Target, a DUF2203 domain-containing protein from a Chloroflexota bacterium: MEPDARTFTREEAEALLPEIDRLLAEAQNLAERLRGTERQAQAEQSRARANGQVRPGAAPAVSDAERRAIGAQLSTLLERIHDMGVVLRDIRAGLIDFPSPREGRIVYLCWRRGEPFEIRWWHEIDAGFAGRRPL

Starting minibinder: MSEYSDFEAERLTAEQFERILERYPELRSSEGIYESADGETYGLAFENEDGETVYFLLRPAAEARDLLQ

Predicted complex (target, then binder):
Amino acid sequence: MEPDARTFTREEAEALLPEIDRLLAEAQNLAERLRGTERQAQAEQSRARANGQVRPGAAPAVSDAERRAIGAQLSTLLERIHDMGVVLRDIRAGLIDFPSPREGRIVYLCWRRGEPFEIRWWHEIDAGFAGRRPL
Amino acid sequence: MSEYSDFEAERLTAEQFERILERYPELRSSEGIYESADGETYGLAFENEDGETVYFLLRPAAEARDLLQ
């Protein structure tokens, strides 16, 4: 159950990496698109004000519906990643942790997109990526 | 560290999400997307396939920023 978060052996975590990599790539793309649509909308508002008028019969604003669709898709991917029991540390970095038992305690197995599909690193729960150590 | 860990790309309860909105009353909301004033933080509130509203907060972690440099 959720209070006792799922734990992973090294082998279990490694088996998930190909699927996680695909989900993170999609989530990164959606997050970047979401930021892009916001910047585009702000830029269009600035240009409209500089020009003094919006043309009659207005082209649709950068679509609230498009932003909503992107946000909804991203939320679905994040929920799927969360339900796998992994800790998503940062979408942009592609950084995740897997809770794992080690020598009588729980630690994090650490993986970042771009690394081989192998678990090579771990760190204490409070240490983070900078404190990760080789397995 | 804990202040950033609580707001990274992590699922929140409805209560936690309400606290975020109370802390940042200036957040712009558009179709389930909430954006902080600095443009680096997003809140998402969307229904999943089971009809349950799911909440996420997205922001860069300080540790991840170091790695990106």
């Amino acid at each position: 159950m959720e209070p006792d978060a799922r734990t992973f052996t090294r082998e279990e975590a490694e088996a998930l990496l190909p699927e996680i990599d695909r989900l993170l790539a999609e989530a990164q793309n959606l997050a970047e698109r979401l930021r892009g649509t916001e910047r585009q909308a702000q830029a269009e508002q600035s240009r409209a004000r500089a020009n003094g008028q919006v043309r009659p019969g207005a082209a649709p604003a950068v679509s609230d519906a498009e932003r909503r669709a992107i946000g909804a898709q991203l939320s679905t991917l994040l929920e799927r990643i969360h339900d796998m029991g992994v800790v998503l540390r940062d979408i942009r970095a592609g950084l995740i942790d897997f809770p794992s038992p080690r020598e009588g305690r729980i630690v994090y197995l650490c993986w970042r997109r771009g690394e081989p599909f192998e678990i090579r690193w771990w760190h204490e729960i409070d240490a983070g990526f900078a404190g990760r150590r080789p397995l | 560290m804990s202040e950033y860990s609580d707001f990274e790309a992590e699922r929140l309860t409805a209560e936690q999400f309400e606290r975020i909105l109370e802390r940042y009353p200036e957040l712009r909301s558009s179709e389930g997307i909430y954006e902080s004033a600095d443009g680096e933080t997003y809140g998402l509130a969307f229904e999943n396939e089971d009809g349950e509203t799911v909440y996420f907060l997205l922001r860069p972690a300080a540790e991840a920023r170091d790695l990106l440099q």

The site spanned two helical stretches of the target, Q28 to Q42 and D64 to H82, along with the strand and loop from L88 to R92. Charged side chains surrounded its nonpolar L34, L74, L78 and I91, and the binder met it mainly with strand residues. Every structure and ranking here was computed, and no affinity was measured.

## Mutant 1: L67→I

Binder L67, in a loop, had no lasting contact with the target. With isoleucine there, the mutant ranked about level with the starting design, which remained the current lead. I67 also stayed off the interface, probably explaining the tie.

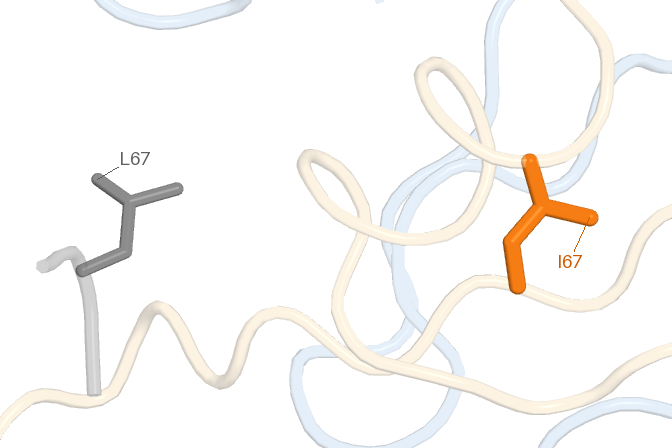
L67→I with the old binder overlaid on the new pose, old side chain gray and new orange, and no target residue (blue in other close-ups) near enough to draw. Here and below, any dashes link polar atoms that lie close in one sampled model; the text goes by what most predictions agree on, which may be fewer bonds.

## Mutant 2: F56→I

In the binder's fifth strand, F56 rested against target L78 and E79. Swapping it for isoleucine ranked far worse and was dropped. No reliable pose emerged, but a shorter, β-branched side chain plausibly could not cover the helix as the ring had.

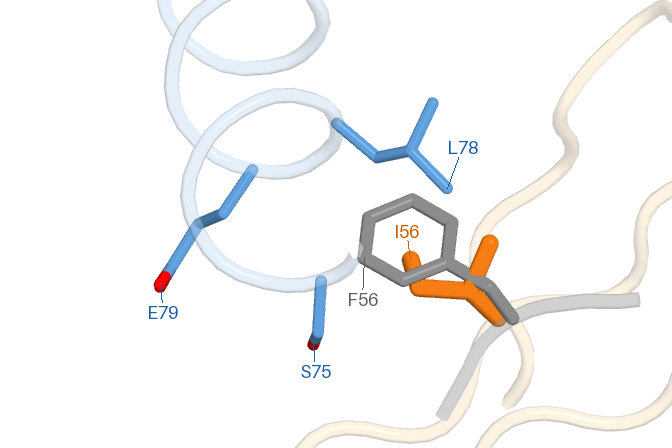
F56→I overlaid on the earlier pose, with target S75, L78 and E79.

## Mutant 3: E31→N, F56→L

Binder loop residue E31 formed a salt bridge with target R68, while F56 covered target L78 and E79. This pair also ranked far worse than the current lead, and its placement was uncertain. Losing the charge, the ring or both could have been responsible.

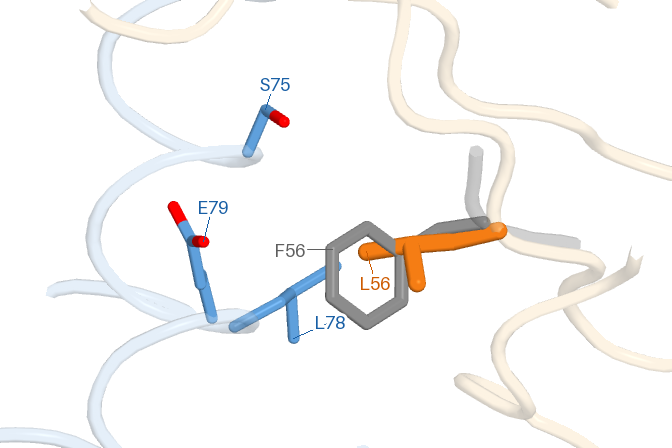
F56→L overlaid on the earlier pose, beside target S75, L78 and E79.

## Mutant 4: F56→W

Here the phenylalanine over target L78 and E79 became tryptophan. The mutant ranked better and became the current lead. W56 kept both neighbors, reached target H82 and hydrogen-bonded to E79. The broader ring and its NH donor apparently outweighed the loss of binder N48's contact with target E79 and binder E8's salt bridge to target R89.

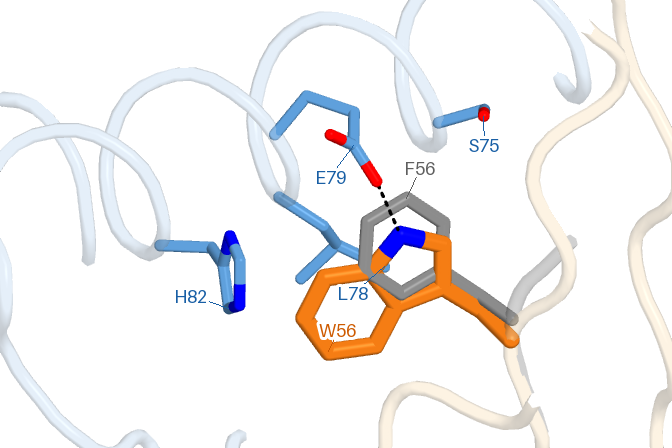
F56→W with target S75, L78, E79 and H82.

## Mutant 5: D6→P

D6, in the binder's first strand, sat close to the like-charged target D90. Proline ranked better and was carried forward with W56. P6 lay against that aspartate, binder Y4 hydrogen-bonded to it, and the backbone of binder S5 bonded to target R92. Removing the repulsion probably let this segment settle closer.

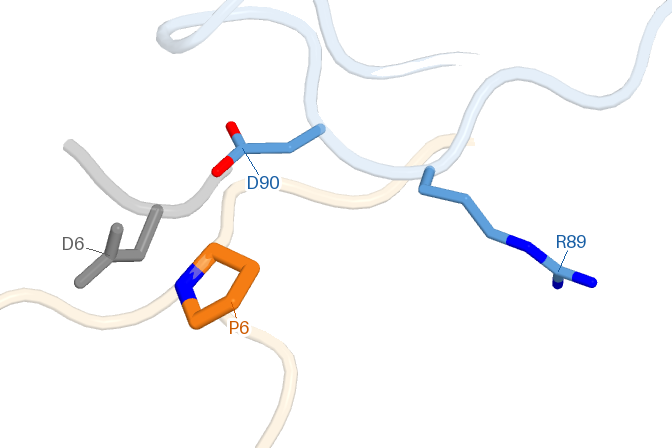
D6→P beside target R89 and D90.

## Mutant 6: F7→L

Binder F7 leaned on target I91 and R92, while its backbone hydrogen-bonded to D90 and I91. The ranking was essentially unchanged with leucine, so the current lead stood. L7 preserved all these interactions, suggesting that this position did not need a ring.

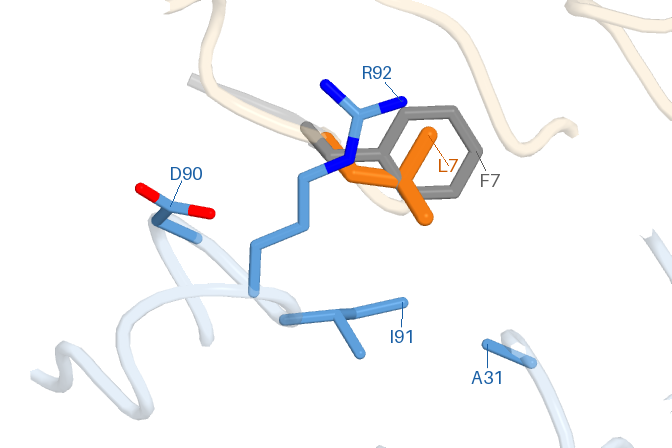
F7→L among target A31, D90, I91 and R92.

## Mutant 7: P60→F

P60, in the binder's fifth strand, made no sustained target contact. Phenylalanine ranked worse and was set aside. F60 reached target A31 and R35, but binder Y4's hydrogen bond and P6's contact with target D90 disappeared. In this background, the ring may have cost more nearby than it added.

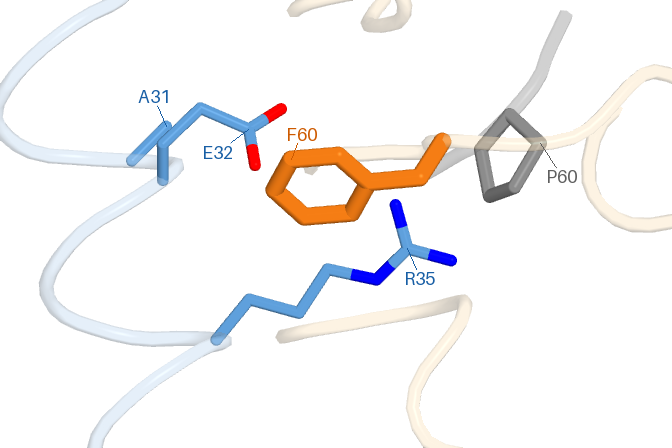
P60→F with the old binder overlaid on the new pose, near target A31, E32 and R35.

## Mutant 8: Y42→W

From the binder's fourth strand, Y42 lay across target L34 and R35. Enlarging it to tryptophan gave a mutant that ranked worse than the current lead. W42 kept those partners and added target E38, and binder E40 gained a salt bridge to target R92, so the contacts did not explain the drop.

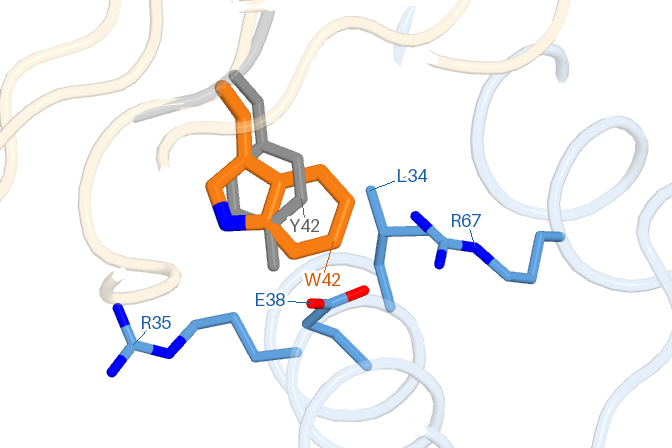
Y42→W with target L34, R35, E38 and R67.

## Mutant 9: Y4→Q, E8→D, E31→A, E35→Y

Binder Y4 hydrogen-bonded to target D90, and E8 grazed target R89. Binder E31 and E35 formed salt bridges with target R68 and R67, respectively. The combination ranked far worse and was discarded.

Q4 lost contact, while A31 and Y35 on the binder could not retain the salt bridges. D8 made new hydrogen bonds along target R89 to R92 but brought its charge near D90, and binder F7 lost its backbone bond to that aspartate. Poorer charge matching was a plausible cause, though no swap was isolated.

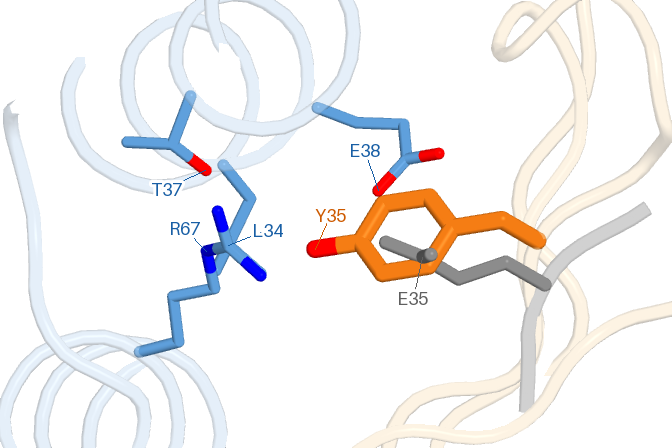
E35→Y with target L34, T37, E38 and R67.

## Mutant 10: Y4→M, F7→W, V54→I, L58→F

Binder Y4 and F7 held the target's D90 to R92 segment, V54 touched target E79, and L58 touched target I91. Ranking far worse, this mutant left the current lead in place.

M4 only brushed target R35 and R92. W7 spread toward target A31 and R35, keeping its backbone bond to I91 but not D90. I54 still met target E79, F58 shifted to target L74 and L78, and binder W56 lost its hydrogen bond. The added bulk may have unsettled the fit.

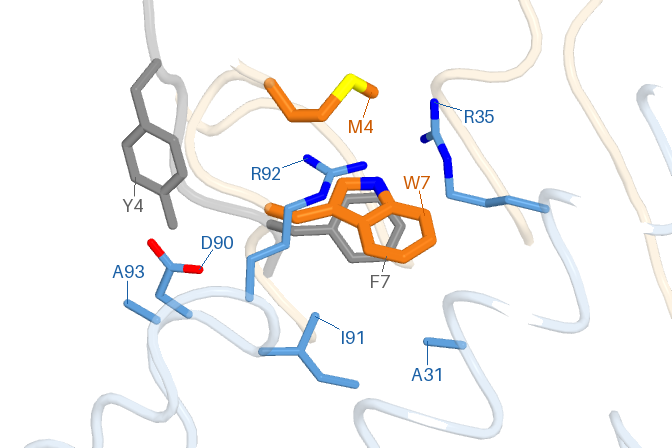
F7→W and Y4→M with target A31, R35, D90, I91 and R92.

## Mutant 11: F7→H, R11→L, E31→Q, I33→L

Binder F7 gripped target D90 to R92, and R11 and E31 formed salt bridges with target E79 and R68. Binder I33 nestled against target L34, R67 and G71. Together the swaps ranked worse and were not kept.

H7 touched target D90 without the backbone bonds, and L11 retained only target H82. Q31 hydrogen-bonded to target R68, while L33 no longer reached target G71. Any of these weakened interactions might have contributed.

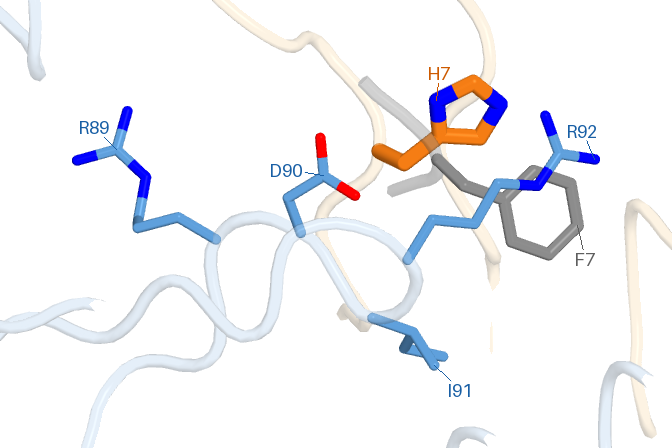
F7→H beside target R89, D90, I91 and R92.

## Mutant 12: R11→I, Y42→V, L44→M, L58→G

Binder R11 met target E79 and H82, Y42 covered target L34 and R35, L44 contacted target L74 and S75, and L58 reached target I91. The result ranked far worse than the current lead, with no dependable pose. Removing a salt bridge and much nonpolar surface probably left too little support, and glycine may also have destabilized the strand.

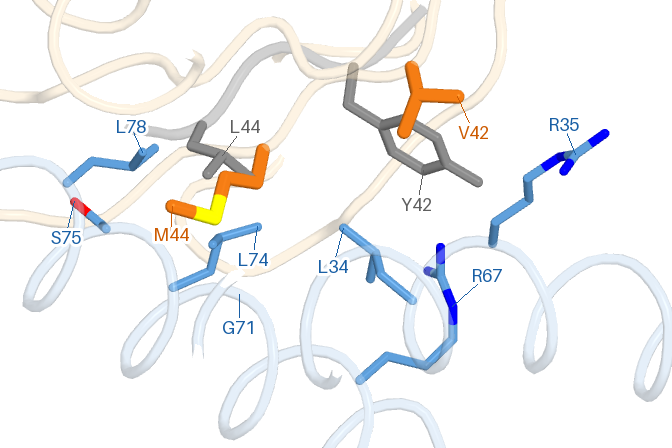
L44→M and Y42→V overlaid on the earlier pose, with target L34, R35, L74, S75 and L78.

## Mutant 13: W56→F

Binder W56 touched target L78 and H82 and hydrogen-bonded to E79. Restoring phenylalanine, now alongside P6, ranked worse, so tryptophan stayed. F56 contacted target L78 and E79 but offered neither the hydrogen bond nor the reach to H82. The return of binder N48's bond to target E79 and R11's salt bridge to target D83 apparently did not compensate.

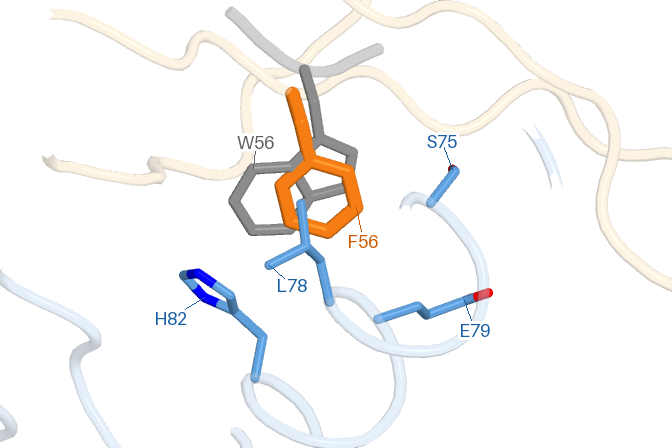
W56→F with target S75, L78, E79 and H82.

## Mutant 14: F7→L, E10→H, S29→E, P60→F

Of these binder residues, only F7 had steady target contacts, along D90 to R92. The set ranked better and became the current lead.

L7 preserved those interactions, and H10 and E29 stayed off the interface. F60 rested on target R35, whose backbone gained a hydrogen bond from binder Y42. Alone, F7→L had been neutral and P60→F had ranked worse. The smaller leucine may have made room for the ring, but effects of H10 and E29 could not be excluded.

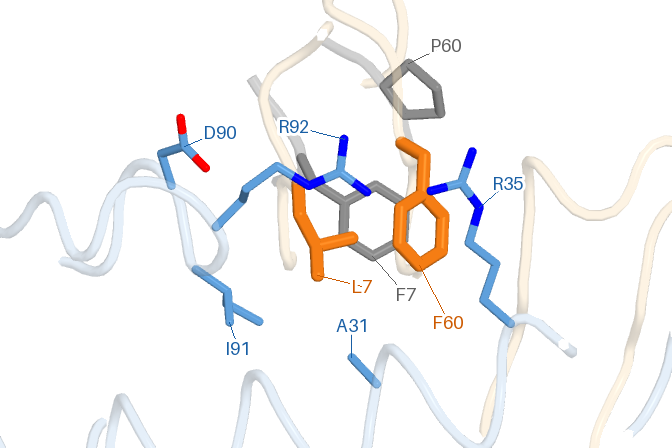
F7→L and P60→F with target A31, R35, D90, I91 and R92.

## Mutant 15: I33→W, F46→L

Binder I33 sat against target L34, R67 and G71, and F46 lay over target G71, A72 and S75. This pairing ranked far worse and was abandoned.

W33 added target R68, but L46 touched only A72, and binder Y42 lost its hold on target R35. A flat ring may have suited that patch of small helix residues better than leucine did, or W33 may have displaced the sheet.

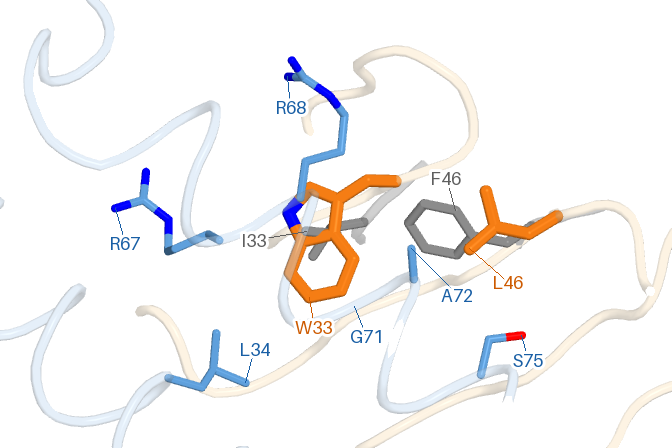
I33→W and F46→L with target L34, R67, R68, G71, A72 and S75.

## Mutant 16: P6→I, S30→N

Binder P6 rested against target D90, and S30 skimmed target D64. The mutant ranked better and took over as the current lead.

I6 and N30 kept much the same contacts. Binder M1 reached target R39 and Y4 hydrogen-bonded to target E32, although Y42's bond to the target backbone was lost. Isoleucine suits a strand better than proline and may have repositioned the N-terminus, but neither swap was tested alone.

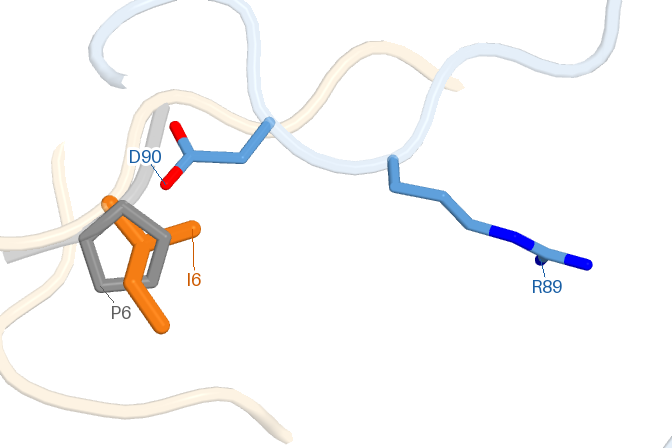
P6→I beside target R89 and D90.

## The final design and what the target favors

Mutant 16 was the best overall, carrying D6→I, F7→L, E10→H, S29→E, S30→N, F56→W and P60→F. It ranked far better than the start, with a confidently predicted interface.

Final sequence: MSEYSILEAHRLTAEQFERILERYPELRENEGIYESADGETYGLAFENEDGETVYWLLRFAAEARDLLQ

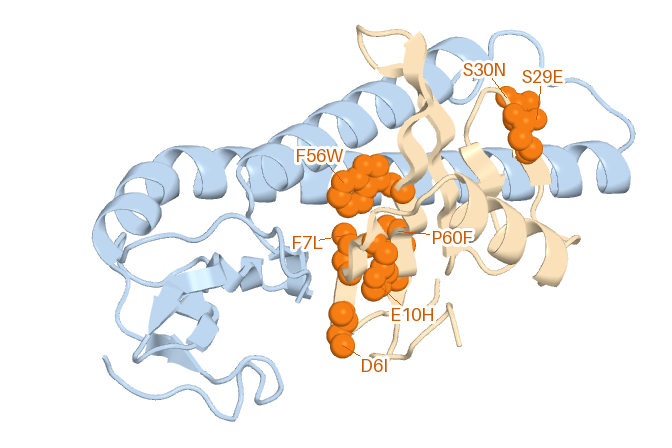
The final complex, with the target pale blue, the binder pale orange and side chains changed from the start as orange spheres.

The predictions most clearly favored tryptophan at binder position 56, covering target L78 and H82 and hydrogen-bonding to E79. They also favored an uncharged residue at binder position 6, beside target D90. At position 7, leucine or phenylalanine maintained the backbone bonds to target D90 and I91.

Binder I33, Y42, L44 and F46 supplied nonpolar and aromatic cover for the helices, while R11, E31 and E35 paired with target E79, R68 and R67. Apart from Y42, these were changed only in combinations, so their individual importance remained uncertain.

The predictions argued against aliphatic residues at binder position 56, an acid next to target D90, and stripping several salt bridges or nonpolar contacts at once. Extra bulk was no dependable gain either: W42 ranked worse despite its wider reach, and F60 ranked better only in the company of other swaps.